# Fitting a nanobody to an anti-sigma factor antagonist

A helical leucine stands out at this site on an anti-sigma factor antagonist from Cyanophyceae: all three binding loops (CDRs) of the starting nanobody touch it.

Target: MITYRKGNSVLIQPKGHLDLEGGMTLKHKLTEVICDRHDLCIVDLTEVEFIDSAGLTALIYGLNLALENGCRLTLHNPHPSVKLVFEITQLDQVFEIVESTQLEQDFSAMPELIFTAVPLVSAA

Starting binder: QVQLVESGGGLVQPGGSLRLSCAASGFTFSDYVMGWYRQAPGKQRELVARFGTEGRTYYADSVKGRFTISGDNAKNTVYLQMNSLKPEDTAVYYCNAQEYPVSISDKPRMYWGQGTQVTVSS

In silico complex, binder last:
């Protein structure tokens, strides 16, 4: 999971499946970013192929934390299958969903590399 | 039965000020996070300012230092004080109430006002 910083904004790019493991990883990153007083947190869903109830729970947790802390959370570029999950669950009514291009170029100044990554809390 | 009614929009010269009001009825402020959005012609609606439940307020970068969101619980009213207005602030401004906390099992409750026009021009 790649993270970029620009001023008080953060771009997070999960990949693959937002399931139990992927959702837990995203939840921990969202908690870190939002509690570190960023004004804008962008979750780029371009590379997310699948989301289940665990992934949705992680995104809802992040949204509620953002609402508590005066942070704006945006979800960018969901694949049609992921967008359908948002529509079926009516979460598209509460998530700010944005179609965008050039996200990495907009954040290209200094990517935040996770060299001291906290070990994942996993079932294994 | 929830209603959000915006007022206070109008025509103003660059550098001027306006104060928008949003009168809310049919719900309790403590159950919602209140905010202001705007939509300029040909653009998507964007978040301008929103209260945080833990005391920190969000402002878009484009309005920081110029706009202030505030509230009056006795009147169930939220305000947006807009100072040093610029032509790029021209938009329809919408009051928003979002139910907090959001849950998968709950039906989301997000309410919008009908909007008030703000026009900044010479």

Numbering is sequential along each chain, without an antibody scheme. Every structure and binding outcome here is computed rather than measured.

## Trial 1

Problem: Binder Val102 in CDR3 rests against target Ile60 and Leu63, and its backbone hydrogen-bonds to Asn64. What is the binding consequence of changing valine 102 to asparagine?

Solution: Greatly reduced predicted binding. No reliable pose emerges, and the start remains the running best. A polar amide probably suits this hydrophobic patch poorly.

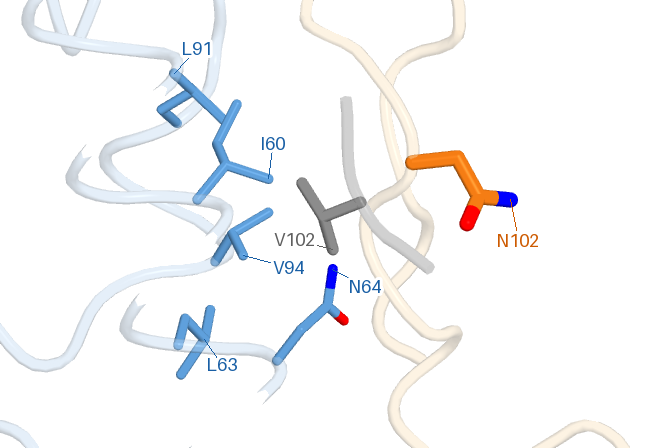
Valine 102 to asparagine, with the old side chain gray, the new one orange, and target Ile60, Leu63, Asn64, Leu91 and Val94 blue. Here and below, any dashes link polar atoms that lie close in one sampled model; some don't hold up in repeat predictions, and the text doesn't count them.

## Trial 2

Problem: Binder Glu54 in CDR2 touches target Glu68, their backbones hydrogen-bonded, while binder Arg109 in CDR3 has no lasting contact. Is binding stronger or weaker with glutamate 54 to glutamine plus arginine 109 to lysine?

Solution: Stronger, by prediction, and both replacements carry forward. Their contacts are unchanged. Removing a negative charge beside target Glu68 may help, but neither replacement is tested alone.

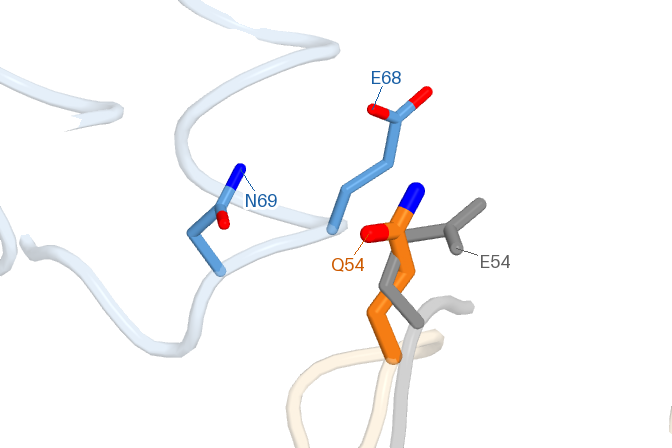
Glutamate 54 to glutamine, with target Glu68 and Asn69.

## Trial 3

Problem: Binder Ser103 in CDR3 grazes target Ile60. Should we expect serine 103 to aspartate to leave binding intact, or change it?

Solution: Predicted binding stays about the same, and the running best stands. Aspartate makes no lasting contact, suggesting this side chain contributes little.

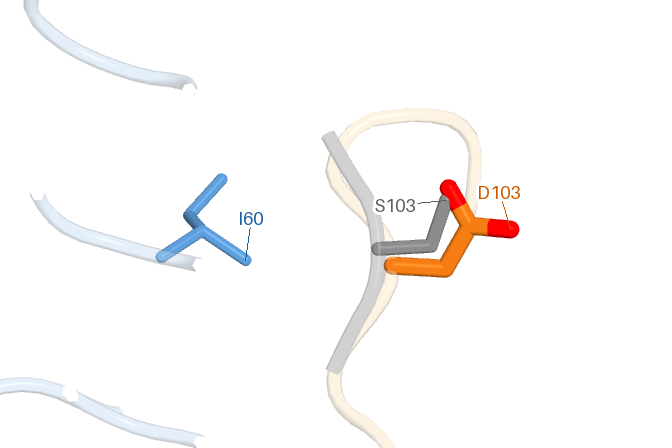
Serine 103 to aspartate, with target Ile60.

## Trial 4

Problem: Binder Gly52 in CDR2 lightly brushes target Leu67, Glu68 and Gly70. Does the glycine 52 to leucine variant gain or lose affinity?

Solution: It loses much predicted affinity and is dropped. Leucine meets target Leu67, but the binder shifts, separating its Leu47 from target Arg72 and breaking hydrogen bonds to the target backbone at Cys71 and Leu67. There is probably too little room for a bulky side chain.

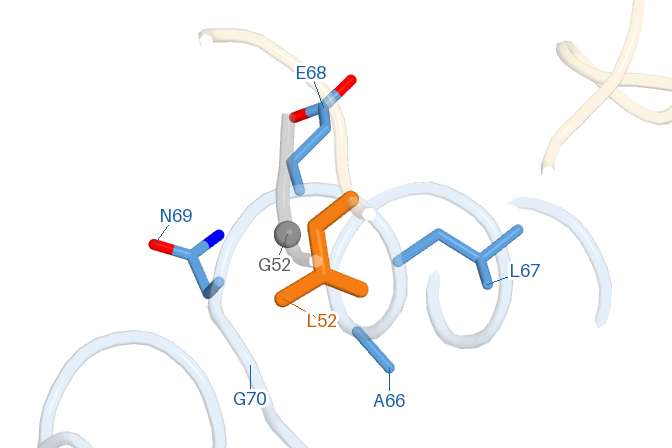
Glycine 52 to leucine, with target Ala66 through Gly70.

## Trial 5

Problem: Binder Tyr58 in CDR2 lies against target Asp39, Gly70 and Arg72, hydrogen-bonding to the last. What happens to binding with tyrosine 58 to serine?

Solution: Predicted binding deteriorates, so tyrosine stays. Serine holds no steady contact, the pose moves, and binder Arg50 and Thr53 lose hydrogen bonds to the target backbone. The ring may brace the whole loop.

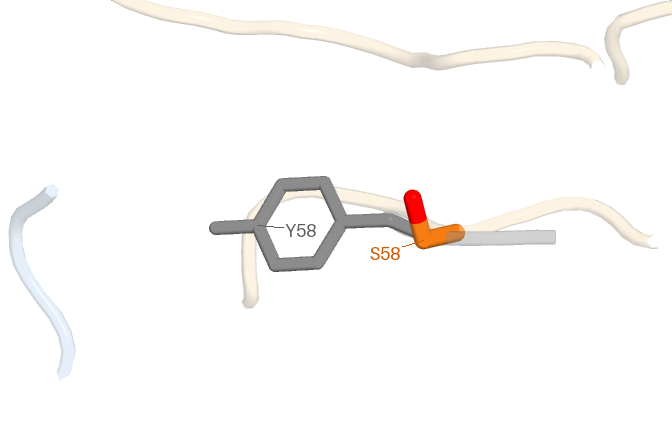
Tyrosine 58 to serine, with the old binder overlaid on the new pose and no target residue near enough to draw.

## Trial 6

Problem: Binder Thr53 in CDR2 forms backbone-to-backbone hydrogen bonds with target Leu67 and Glu68. How would threonine 53 to tyrosine change engagement?

Solution: It sharply weakens modelled engagement and is discarded. In a shifted pose, tyrosine touches target Glu68 and keeps that backbone bond, but loses the one to Leu67. The large ring probably disturbs the close backbone pairing.

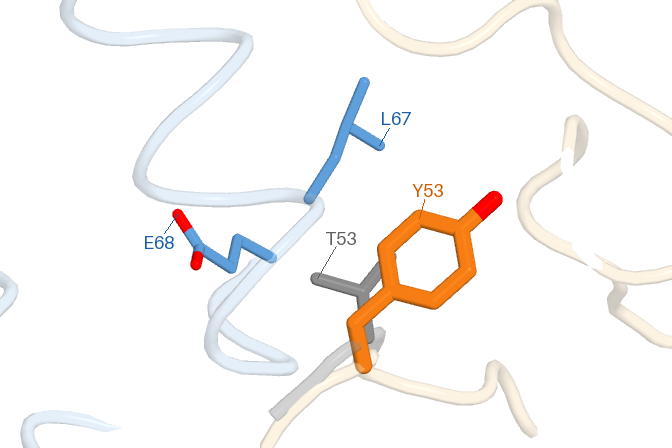
Threonine 53 to tyrosine, with target Leu67 and Glu68.

## Trial 7

Problem: Binder Thr53 pairs with the backbone of target Leu67 and Glu68, while binder Pro101 in CDR3 skims target Asn64. What is the consequence of combining threonine 53 to serine with proline 101 to valine?

Solution: Reduced predicted binding, and neither is kept. Serine bonds only to target Glu68. Valine touches target Ile60 and makes a backbone hydrogen bond to Asn64, while binder Ile104 reaches target Thr89. However, binder Tyr100 loses its hydrogen bond to target Glu68, and binder Val102 loses its contact with target Leu63 and bond to Asn64. Either replacement could be responsible.

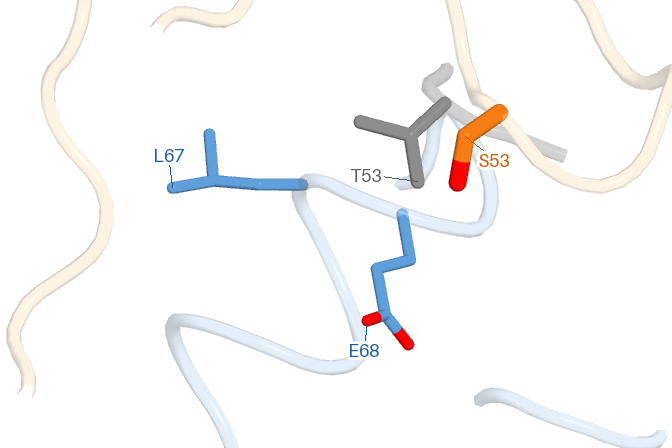
Threonine 53 to serine, with target Leu67 and Glu68.

## Trial 8

Problem: Binder Thr57 in CDR2 only just reaches target Gly70. Which word fits binding after threonine 57 to glutamine: stronger or weaker?

Solution: Neither; the predictions are about equal, and threonine stays. Glutamine touches target Gly70 just as faintly, suggesting a peripheral position.

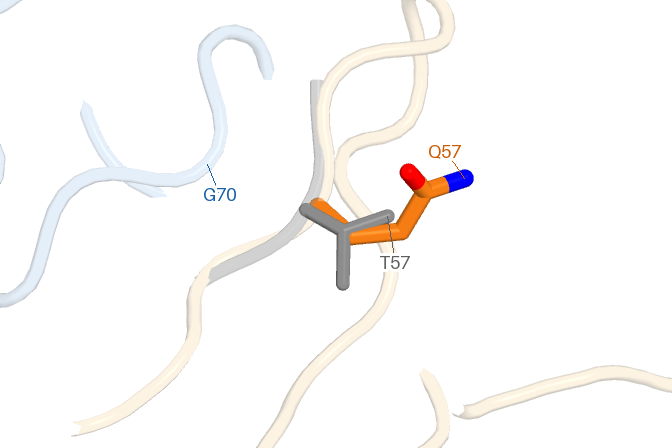
Threonine 57 to glutamine, with target Gly70.

## Trial 9

Problem: Binder Thr53 still bonds to the backbone of target Leu67 and Glu68. Should threonine 53 to serine alone leave binding intact, or change it?

Solution: Predicted binding changes for the worse, so the running best stands. Both bonds survive, leaving the loss unexplained by contacts. Threonine's compact branch, absent from serine and tyrosine, may help shape the loop.

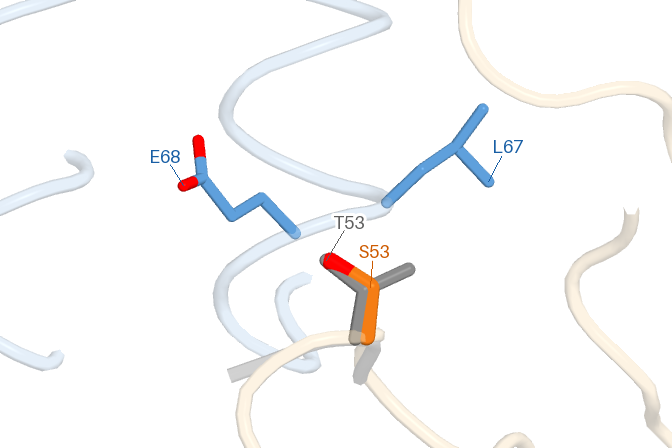
Threonine 53 to serine, beside target Leu67 and Glu68.

## Trial 10

Problem: Binder Tyr58 spans target Asp39, Gly70 and its hydrogen-bond partner Arg72. Does the tyrosine 58 to methionine variant gain or lose affinity?

Solution: It loses predicted affinity and is set aside. Methionine touches target Gly70, Cys71 and Arg72 without the hydrogen bond. The binder shifts, its Leu47 leaving target Arg72 and its Gln54 losing the bond to target Glu68. With serine also unfavorable, ring and hydroxyl may work together here.

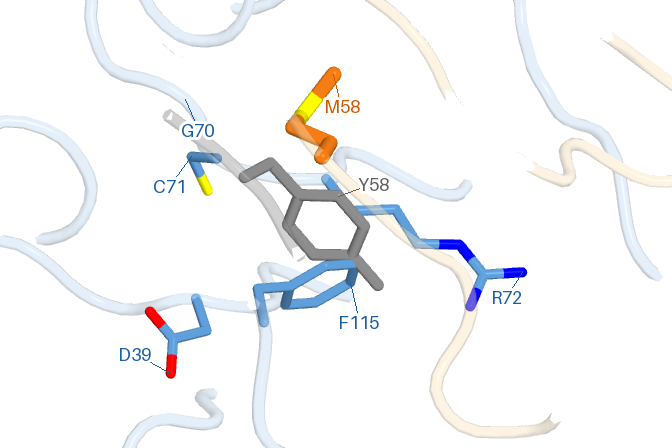
Tyrosine 58 to methionine, with target Asp39, Gly70, Cys71, Arg72 and Phe115.

## Trial 11

Problem: Binder Pro101 makes only glancing contact with target Asn64. What happens to binding when the binder carries proline 101 to tryptophan?

Solution: Predicted binding deteriorates severely, and proline stays. With no dependable pose, contacts offer no explanation. Proline's rigid ring may position its CDR3 neighbors.

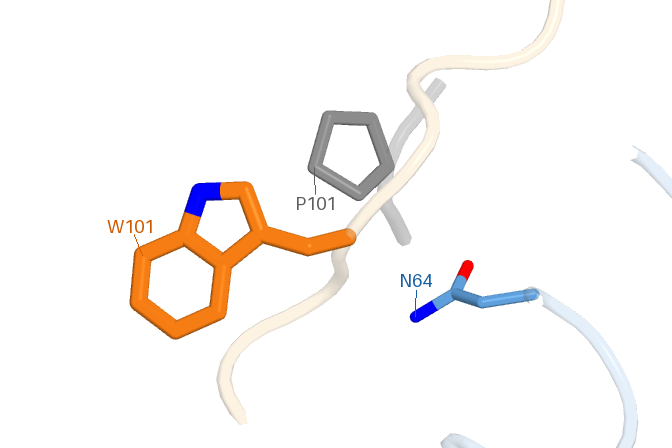
Proline 101 to tryptophan, with target Asn64.

## Trial 12

Problem: Binder Val33 in CDR1 sits against target Leu67. How would valine 33 to leucine change engagement?

Solution: It greatly weakens modelled engagement and is rejected. No convincing pose appears. Both side chains are hydrophobic, so size or shape is the likely cause.

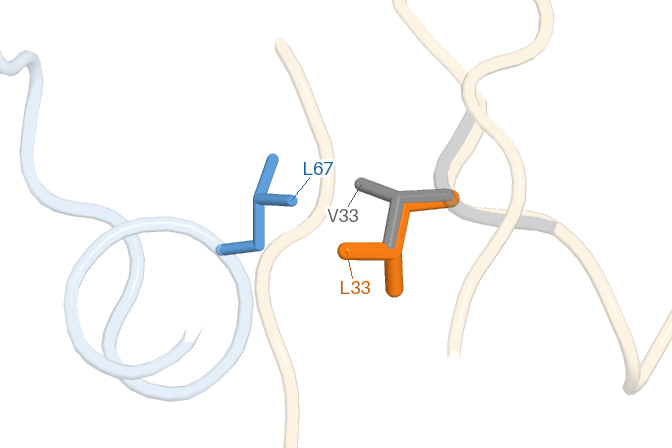
Valine 33 to leucine, overlaid on the earlier design's pose, with target Leu67.

## Trial 13

Problem: Binder Glu99 in CDR3 has no persistent target contact. What is the binding consequence of glutamate 99 to proline?

Solution: Enhanced predicted binding, giving a new running best. Proline lies against target Val94. Binder Gln44 and Gln98 gain hydrogen bonds to the backbones of target Glu99 and Val94 respectively, and binder Lys109 meets target Gln93. In exchange, binder Val33 leaves target Leu67, and binder Arg50 and Thr53 lose bonds to target Cys71 and Glu68 respectively. Proline may stiffen CDR3 while adding hydrophobic contact.

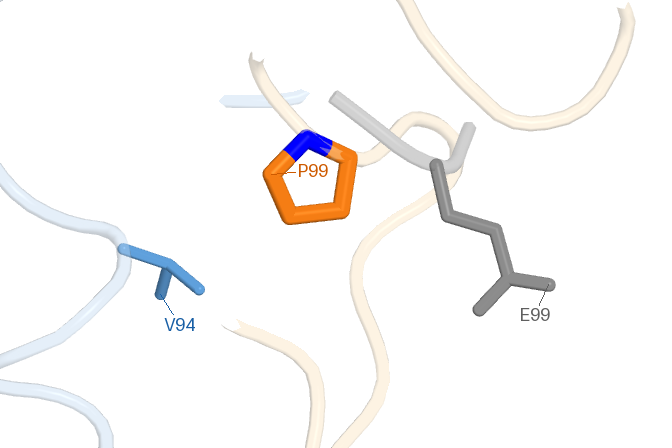
Glutamate 99 to proline, with target Val94.

## Trial 14

Problem: Binder Pro108 in CDR3 grazes target Gln90, Gln93 and Val94. Is binding stronger or weaker with proline 108 to valine?

Solution: Stronger, as modelled, and the replacement is kept. Valine merely brushes target Gln90 and Val94, which hardly explains the gain. Binder Ile104 now reaches target Ser53 while binder Lys107 leaves target Gln90, so the loop may settle differently.

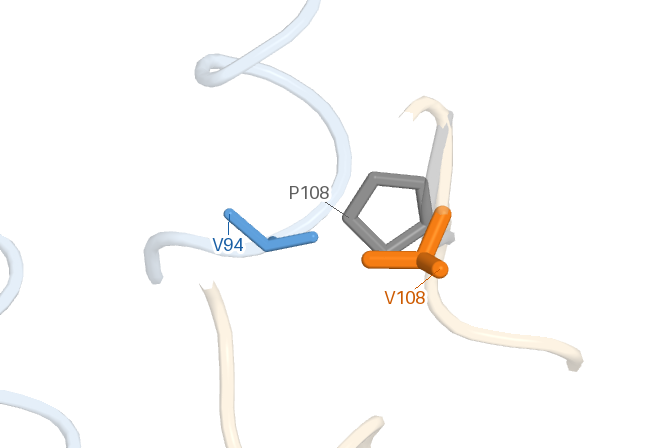
Proline 108 to valine, with target Val94.

## Trial 15

Problem: Binder Gly52 faintly contacts target Leu67, Glu68 and Gly70. Should we expect glycine 52 to isoleucine to leave binding intact, or change it?

Solution: Predicted binding changes for the worse, so glycine stays. Isoleucine touches target Glu68. Binder framework residues Tyr37 and Arg45 engage target Arg72 in place of binder Leu47, bringing like charges together, and hydrogen bonds to target Glu99 and Leu67 disappear. As with leucine, crowding seems likely.

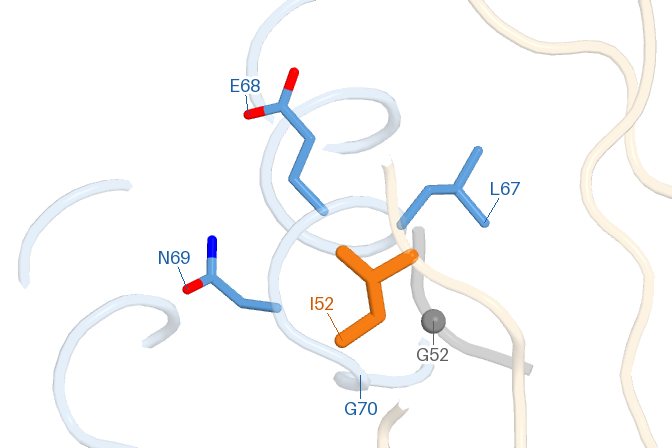
Glycine 52 to isoleucine, with target Leu67 through Gly70.

## What this target wants

The overall best, predicted to bind far better than the start, combines glutamate 54 to glutamine, glutamate 99 to proline, proline 108 to valine and arginine 109 to lysine.

Final binder: QVQLVESGGGLVQPGGSLRLSCAASGFTFSDYVMGWYRQAPGKQRELVARFGTQGRTYYADSVKGRFTISGDNAKNTVYLQMNSLKPEDTAVYYCNAQPYPVSISDKVKMYWGQGTQVTVSS

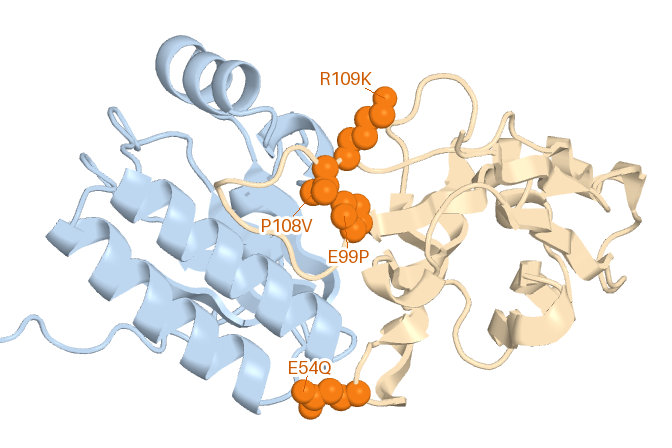
The final complex, with the target pale blue, the binder pale orange and side chains that differ from the start as orange spheres.

The predictions favor hydrophobic CDR3 side chains against the target's helices: binder Pro99, Val102 and Ile104 together cover target Leu56, Ile60, Leu63 and Val94. Binder Tyr100 lies over target Leu67 and hydrogen-bonds to Glu68. Binder Pro101 and Val108 are also favored, perhaps for loop shape.

In CDR2, they favor tiny Gly52, compact Thr53 and its neighbor Gln54 pairing with the target backbone, and aromatic Tyr58 against target Asp39, Gly70 and Arg72. Binder positions 57 and 103 tolerate the polar replacements tried.

They disfavor added bulk at binder positions 33, 52, 53 and 101, serine at 53, losing the ring at 58, and a polar amide at 102.